# Mutations at the interface of an antibody Fv and a TfoX N-terminal domain-containing protein

The starting design was an antibody Fv modelled against a TfoX N-terminal domain-containing protein from Alphaproteobacteria. Its first two heavy-chain loops lay along a target helix, CDR-H3 and CDR-L2 met a loop near the target's N-terminus, and CDR-L1 and CDR-L3 covered the end of the helix and the tail beyond it. Every structure, gain, loss and tie described here was computed rather than measured.

Target sequence: MAYDKGLAQIMRDDLCDVIGISVKKLFGGLAFMYAGHMVCGIHKDGAMFRVGKDQEAEAKAIEGAGDMMFTGRKMGGLIDVTDEAFVDDNRRALCMGMALLHAQSLPPKS

Starting design: VH: QVQLVQSGAEVKKPGASVKVSCKAFGYIDEFSLIHWVRQAPGQGLEWVGWIFPLTGRTNYAQKFQGRVTMTRDTSISTAYMELSRLRSDDTAVYYCARASPHKQASDIWGQGTMVTVSS VL: DIQMTQSPSSVSASVGDRVTIACRASESINNLLNWYQQRPGKAPQLLIYAASYLQSGVPSRFSGSGSGTDFTLTINSLQPEDFATYYCQQHVMGIYTFGGGTKLEIK

The predicted pose of the binder on its target:
């Protein structure tokens, strides 16, 4: 399964100067990590953001954002974002901001 | 090139409220937080809280929970801090400061606003 | 809540001296520690973030070290403009806590 390299580059550009971001290759995609926590990632069908459960409802109100599903199961605190929503600078900025804020609210993993 | 300019000094009586403004000039990264930090005369720095201007989400120090409200008006690049039920020990200089997401540190500070609470 | 303890509360030193200022957290904060300088009558200025990264424009005589609970700010050749109060700040879980400050007085 291939991921969209253009979407991945947009995500890299948003994060390129953030201290503590690392990239991990996942099955069929990429994940961006902060202090041991997944922040966001790219998979074959779009972008995903870990916004946390307390921001989930607000994030899903963004047009083109919805539940993140894996093997038919909802992944709590994760949203899945369509390509159209992701390439929209405003909608992407909201999702990325929520994800970064959530990641920064967690205790670092050692 | 980025500046934070705060509203002028305030003198208030106990029990009143004060609202301090912080206007940004120049570019601020959309993921930045605006912090409010106070300093009583001769004392150290005390964090009051932050607002995330992109979404309006806030986080307040426990000491100020229930008395502080942070808001913003993105159309004029301005953040606000309102502190209610003022006491004499709220007398302090109140600073706003920008923290970028990549540093998570306040790298741009306003000039400070003196708030004096006296009978 | 994480408490931050700075020591000493004040220090006197001469121009050219090497000065160290300590900051201790009540529990591990990894490297989530910043240092600020505040000159008399001025707003604070960022010196160091993420325990050891120098803010742009800060002279190389400043350095930060440590992780976990014990952190140090070092000034390797004290200059007259370094007369100021220095604050550490932790930011675990989006809660920002300053240390009590260290006043550096130049003889």
């Amino acid at each position: 399964m291939a991921y969209d390299k253009g979407l991945a580059q947009i995500m890299r550009d948003d994060l390129c100067d953030v201290i503590g971001i690392s990239v991990k290759k996942l099955f069929g995609g990429l994940a961006f990590m902060y202090a041991g926590h997944m922040v966001c990632g790219i998979h074959k069908d779009g972008a995903m953001f870990r916004v946390g459960k307390d921001q989930e409802a607000e994030a899903k109100a963004i047009e083109g954002a919805g539940d993140m599903m894996f093997t038919g199961r909802k992944m709590g605190g994760l949203i899945d974002v369509t390509d159209e929503a992701f390439v929209d600078d405003n909608r992407r900025a909201l999702c990325m901001g929520m994800a970064l804020l959530h990641a920064q609210s967690l205790p670092p993993k050692s | 090139q980025v500046q934070l300019v705060q509203s002028g000094a305030e003198v208030k009586k106990p029990g009143a409220s004060v609202k301090v403004s912080c206007k940004a000039f120049g570019y601020i990264d959309e993921f930045s937080l605006i912090h409010w930090v106070r300093q009583a005369p001769g004392q150290g720095l005390e964090w009051v809280g932050w607002i995330f201007p992109l979404t309006g989400r806030t986080n307040y120090a426990q000491k100020f929970q229930g008395r502080v409200t942070m808001t913003r008006d993105t159309s004029i690049s301005t953040a606000y801090m309102e502190l209610s039920r003022l006491r004499s020990d709220d007398t302090a200089v109140y600073y706003c400061a920008r923290a970028s997401p990549h540093k998570q540190a306040s790298d741009i500070w306003g000039q400070g606003t003196m708030v004096t609470v006296s009978s | 809540d994480i408490q931050m303890t700075q020591s000493p509360s004040s220090v006197s030193a001469s121009v050219g001296d090497r000065v160290t200022i300590a900051c201790r957290a009540s529990e591990s904060i990894n490297n989530l520690l910043n240092w600020y300088q505040q000159r008399p009558g001025k707003a604070p200025q960022l010196l160091i973030y993420a325990a050891s990264y120098l803010q742009s424009g800060v002279p190389s005589r400043f350095s930060g070290s440590g992780s976990g609970t014990d952190f140090t700010l070092t000034i390797n050749s004290l200059q007259p403009e370094d007369f100021a109060t220095y604050y550490c700040q932790q930011h675990v879980m989006g809660i920002y806590t300053f240390g009590g400050g260290t006043k550096l007085e130049i003889k």

Binder residues carry the prefix H: or L: for the heavy or light chain, and target residues have none. Numbering is sequential along each chain.

## L:M93->T

In CDR-L3, L:M93 rested against S105 and P107. Its replacement by threonine was evaluated for its effect on binding, and the prediction was neutral. Threonine kept both contacts and added a backbone hydrogen bond with Q104, while L:Y53 lost contact with I19. The long methionine appeared dispensable. The starting design remained the template, the best design so far and the basis for the next variant.

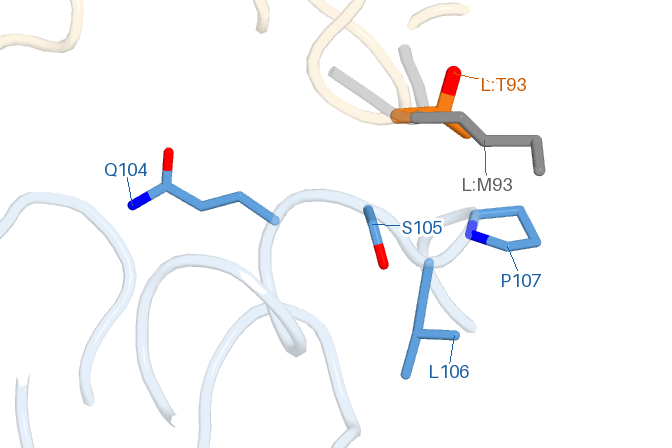
L:M93->T near Q104, S105 and P107, with the old side chain gray, the new one orange and target residues blue. Throughout, dashed lines are the polar contacts of just the one model drawn; the text follows the consensus of the predictions, so the two can differ.

## H:L54->I and L:G94->P

H:L54 in CDR-H2 touched target L94, and L:G94 in CDR-L3 shared a backbone hydrogen bond with Q104. With isoleucine and proline swapped in, the Fv ended up a far weaker predicted binder. It could not be placed reliably on the target. Proline cannot donate a backbone hydrogen bond, and isoleucine branches closer to the backbone than leucine, so either mutation could have been responsible.

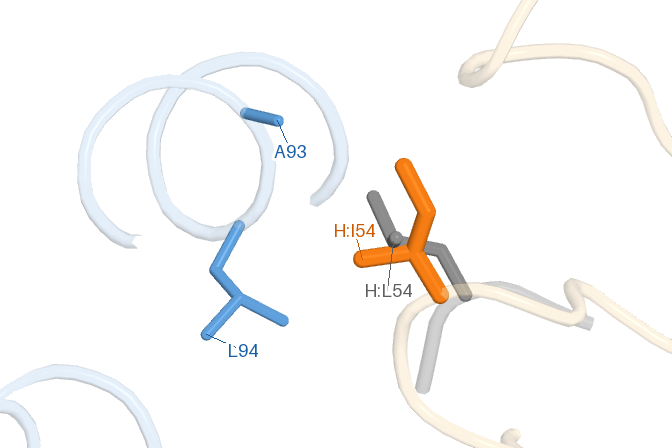
H:L54->I beside target A93 and L94.

## H:R57->N

H:R57 in CDR-H2 lay against Q55 and L101. Owing to its mutation to asparagine, the complex was predicted to weaken greatly, and no dependable pose emerged. A short, neutral amide probably lacked both the reach of arginine and its attraction to the nearby acidic D54 and E58.

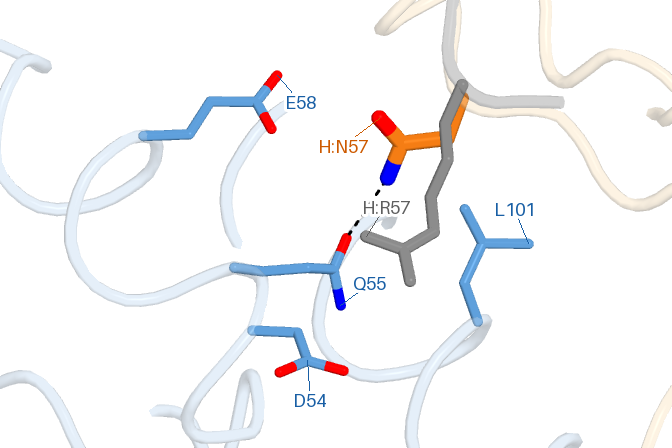
H:R57->N with target D54, Q55, E58 and L101.

## L:A50->I

L:A50 in CDR-L2 only grazed I19. With isoleucine there, predicted binding was far down against the template. The binding geometry was uncertain, but L:Y49 and L:Y53 had already been in contact with I19, perhaps leaving no room for a branched side chain.

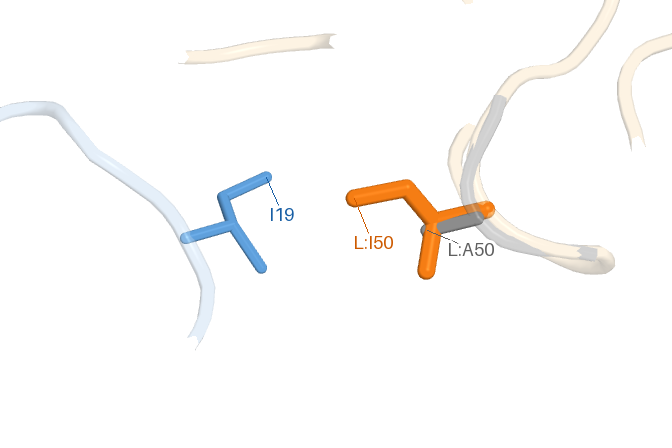
L:A50->I beside target I19.

## L:Y49->H

The framework residue L:Y49 leaned on I19. Its mutation to histidine was flagged as probably binding more loosely than the template. No trustworthy pose was obtained, although a smaller, more polar ring would plausibly cover isoleucine less well.

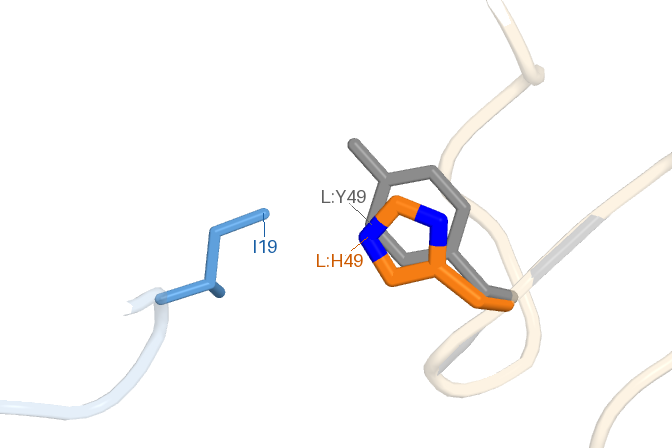
L:Y49->H next to target I19.

## H:Q104->N

In CDR-H3, H:Q104 hydrogen-bonded to Y34 and lay against both Y34 and target Q104. Shortening it to asparagine was assessed, and the computed verdict on binding was strongly unfavorable. The Fv had no well-defined placement. Because asparagine retains the amide but is one methylene shorter, reach toward Y34 seemed to matter.

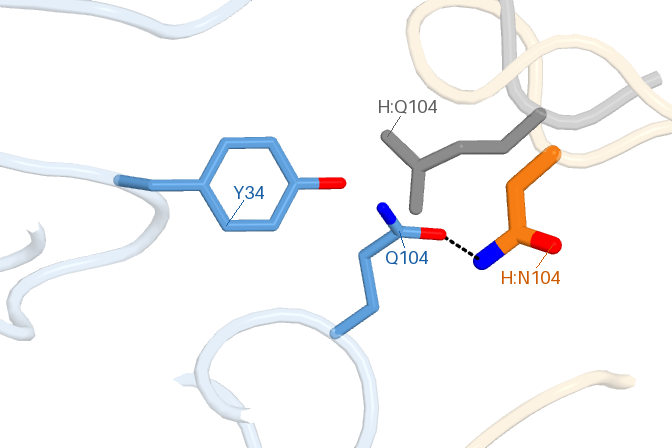
H:Q104->N with target Y34 and Q104.

## H:R57->E

This mutation reversed the charge of H:R57, which touched Q55 and L101. With glutamate swapped in, the Fv came out a much weaker predicted binder, without a reliable pose. Repulsion from nearby target acids may have contributed, but neutral asparagine had also fared badly, suggesting that the loss of arginine itself was costly.

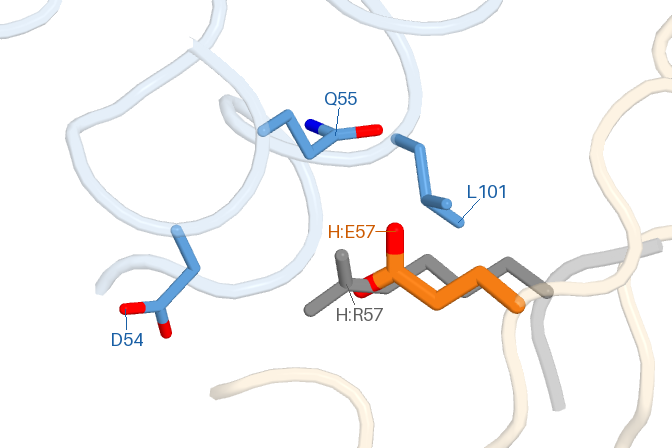
H:R57->E near target D54, Q55 and L101.

## H:Q104->T

Threonine replaced the glutamine that spanned Y34 and target Q104. Owing to this mutation, the modelled complex weakened sharply, and its contacts could not be assigned with confidence. Threonine, like asparagine, can form hydrogen bonds, so polarity without length was apparently insufficient.

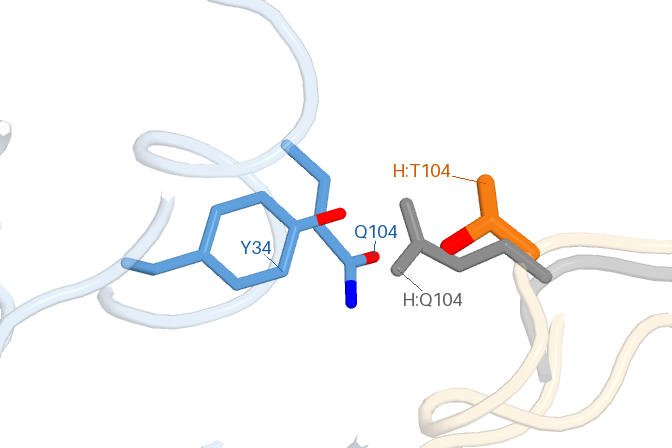
H:Q104->T beside target Y34 and Q104.

## H:E30->R

H:E30 in CDR-H1 made only glancing contact with A93. With arginine in its place, predicted binding was up against the template. H:R30 settled against A93, despite approaching the like charge of R92. Better packing, or removal of an acid near D89, may have outweighed that repulsion. This variant became the template.

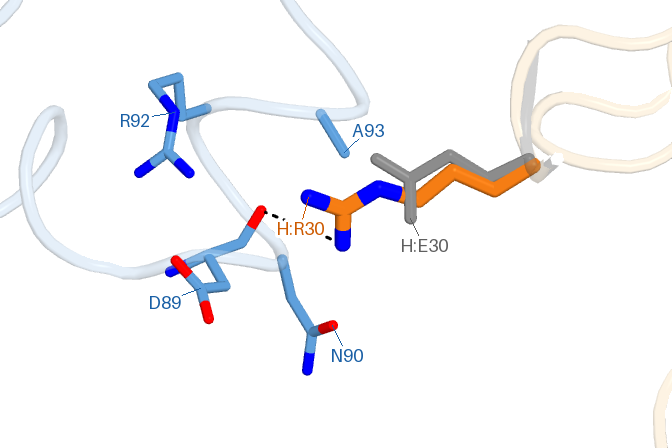
H:E30->R with target D89, N90, R92 and A93.

## L:G94->L

Lacking a side chain, L:G94 met the target through its backbone hydrogen bond with Q104. Leucine here was flagged as probably binding far more tightly than the template. Contacts with L101, Q104 and S105 replaced that bond, suggesting that leucine covered helix surface which glycine had left bare. In CDR-H3, H:P101 gained contact with V18, and both H:P101 and H:Q104 gained hydrogen bonds to the I19 backbone. The mutation was carried forward.

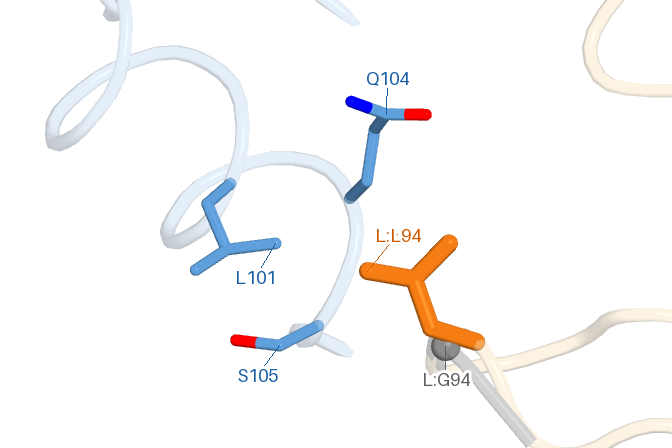
L:G94->L against target L101, Q104 and S105.

## H:H102->Y

In this template, H:H102 of CDR-H3 touched D17 and hydrogen-bonded to its backbone. Tyrosine was evaluated, and the predicted effect on binding was unfavorable. It contacted D17 and V18 and formed a backbone hydrogen bond with I19, but H:P101 lost its hold on V18 and I19, and H:Q104 no longer packed against I19. Tyrosine seemed to gain contacts at its neighbors' expense, and histidine was retained.

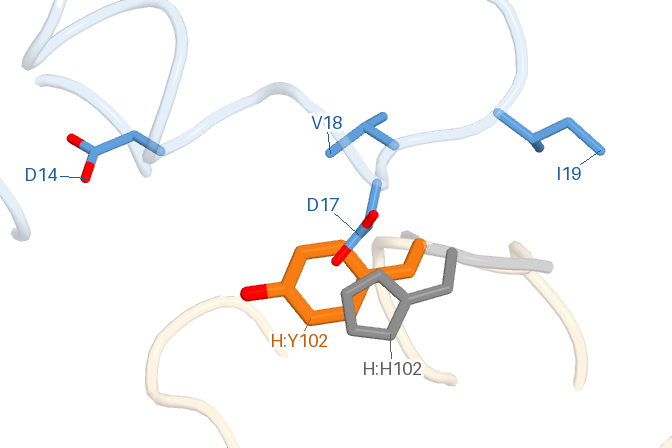
H:H102->Y near target D14, D17, V18 and I19.

## H:F31->L and H:P101->L

H:F31 in CDR-H1 covered A93, M96, G97 and L100, while H:P101 engaged V18 and the I19 backbone. With leucine swapped in at both positions, the Fv ended up a stronger predicted binder.

H:L31 only brushed the old partners of phenylalanine. H:L101, however, nestled against target L100, L101 and Q104, with a backbone hydrogen bond to Q104, while H:H102 took over the V18 and I19 contacts. L:V92 replaced L:N30 against P108, H:Q104 lost its packing with I19, and L:L94 lost S105. The new hydrophobic contact with the helix was a plausible source of the gain, although neither mutation was tested alone. Both entered the template.

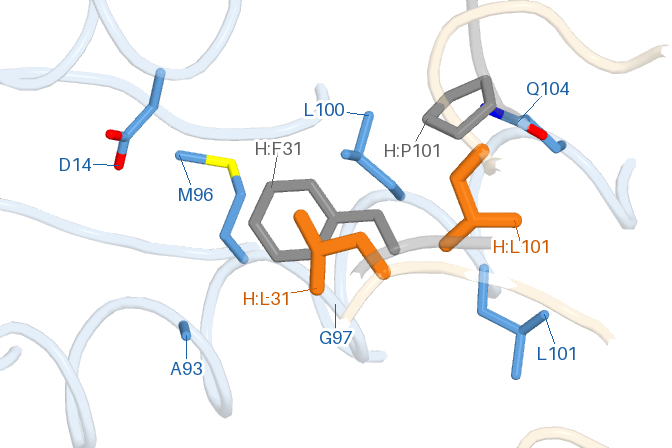
H:P101->L and H:F31->L with target A93, M96, G97, L100, L101 and Q104.

## H:F52->M and H:L101->D

H:F52 in CDR-H2 lay over G97 and L101, and H:L101 over target L100, L101 and Q104. Owing to the paired change to methionine and aspartate, the complex was predicted to weaken greatly. Methionine kept the same partners, whereas aspartate merely skimmed V18 and L100 and lost the bond to Q104. A charge on this hydrophobic patch was the likelier cause, though loss of the aromatic ring could not be excluded.

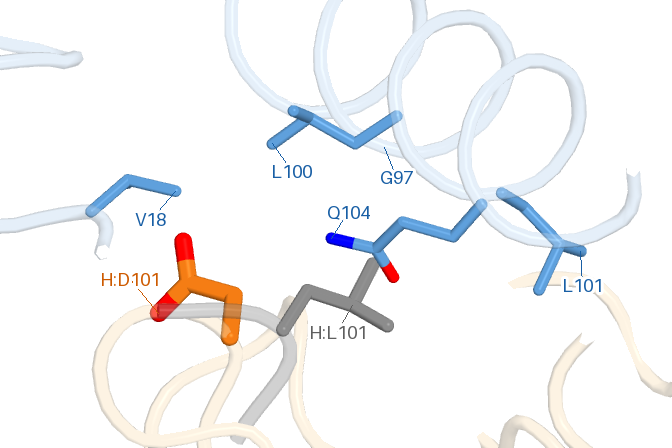
H:L101->D near target V18, L100, L101 and Q104.

## H:H102->Y next to H:L101

Tyrosine was now introduced where H:H102 already touched D17 and V18 and shared a backbone hydrogen bond with I19. Predicted binding was flat against the template, which was kept. Tyrosine reproduced all these contacts. Its earlier penalty had probably depended on displacing H:P101, which was no longer present.

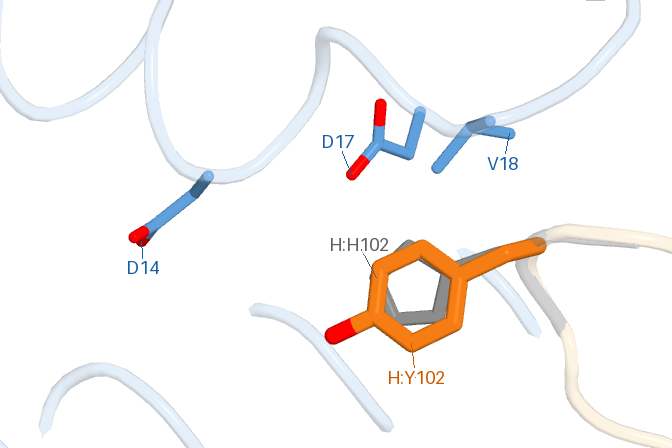
H:H102->Y beside target D14, D17 and V18.

## H:L101->N and L:Y49->E

Asparagine replaced the leucine lying on target L100, L101 and Q104, and glutamate replaced the tyrosine on I19. The pair was flagged as probably binding far more loosely than the template. L:E49 still reached I19, but H:N101 scarcely met L100. Contacts shifted along the helix: H:L31 gained L94 and G97 and H:L33 gained L101, while H:R30 lost a hydrogen bond to N90, H:F52 lost G97 and H:T55 lost M98. Both mutations set strongly polar groups against hydrophobic surface, and either may have contributed.

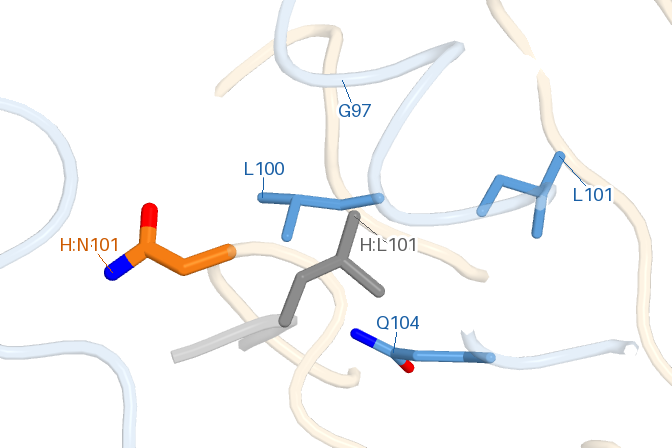
H:L101->N with target G97, L100, L101 and Q104.

## L:M93->E

L:M93 still rested on S105 and P107. Glutamate was assessed there, and the computed effect on binding was neutral, leaving the template unchanged. It kept both contacts and added L106, while L:V92 lost P108. Tolerance of both threonine and glutamate suggested a partly exposed position.

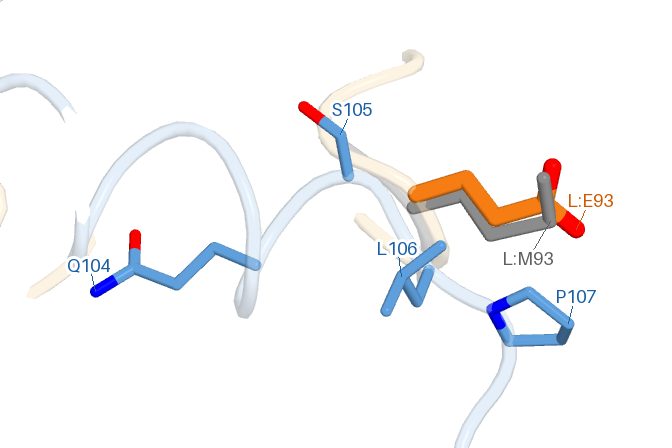
L:M93->E beside target S105, L106 and P107.

## H:R30->P and H:H102->F

H:R30 hydrogen-bonded to N90, and H:H102 engaged D17, V18 and I19. With proline and phenylalanine swapped in, the Fv was expected to bind much like the template, and neither was adopted. Phenylalanine preserved the histidine contacts, including the backbone bond, while proline made no lasting contact. Unless the two effects cancelled, the earlier benefit of H:E30->R may have come largely from removing glutamate.

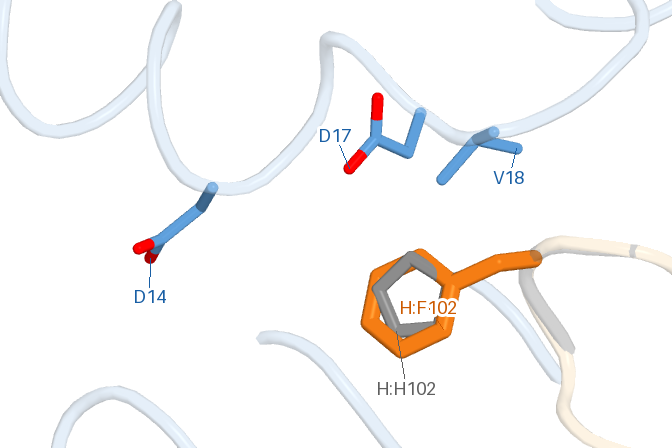
H:H102->F near target D14, D17 and V18.

## L:N30->G and L:M93->E

L:N30 in CDR-L1 lightly brushed P108 and S110, and L:M93 touched S105 and P107. With glycine and glutamate in their places, the complex was predicted to hold about as before, and the template stood. Glycine had no consistent target contact, while the L106 contact again appeared and that of L:V92 with P108 disappeared. This edge of the interface seemed to contribute little.

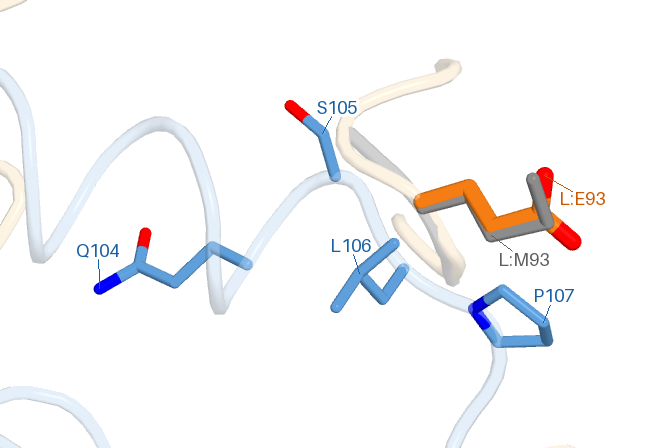
L:M93->E with target Q104, S105, L106 and P107.

## The design carrying H:E30->R, H:F31->L, H:P101->L and L:G94->L

The best design combined these four mutations. It was predicted to bind far better than the starting design, and its interface was modelled with confidence.

Final design: VH: QVQLVQSGAEVKKPGASVKVSCKAFGYIDRLSLIHWVRQAPGQGLEWVGWIFPLTGRTNYAQKFQGRVTMTRDTSISTAYMELSRLRSDDTAVYYCARASLHKQASDIWGQGTMVTVSS VL: DIQMTQSPSSVSASVGDRVTIACRASESINNLLNWYQQRPGKAPQLLIYAASYLQSGVPSRFSGSGSGTDFTLTINSLQPEDFATYYCQQHVMLIYTFGGGTKLEIK

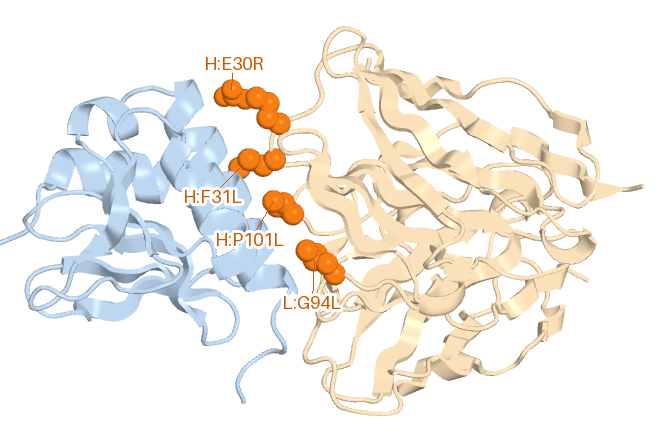
The whole final complex, with the target pale blue, the binder pale orange and side chains that differ from the start as orange spheres.

## What this target wanted from a binder

The predictions favored hydrophobic coverage of the helix around target L100, L101 and Q104. Leucine at L:94 gave the clearest single gain, and leucine at H:101 was supported by paired mutations only. H:W50, H:F52, H:L54 and H:T55 extended this surface toward target L94.

Around that core, the predictions favored long polar side chains: glutamine at H:104 to reach Y34, and arginine at H:57, which in the final model formed a salt bridge with E58 and a hydrogen bond to the D54 backbone. Target I19 was best served by tyrosine at L:49 and a small residue at L:50. With H:L101 present, H:102 accepted histidine, tyrosine or phenylalanine, each keeping the backbone bond to I19. L:30 and L:93 appeared permissive, and H:30 preferred arginine to glutamate.

The predictions argued against shortening H:R57 or H:Q104, placing an acid at H:57 and adding bulk at L:50. Less certainly, because the evidence came from pairs, they also disfavored proline at L:94 and short polar or acidic side chains at H:101.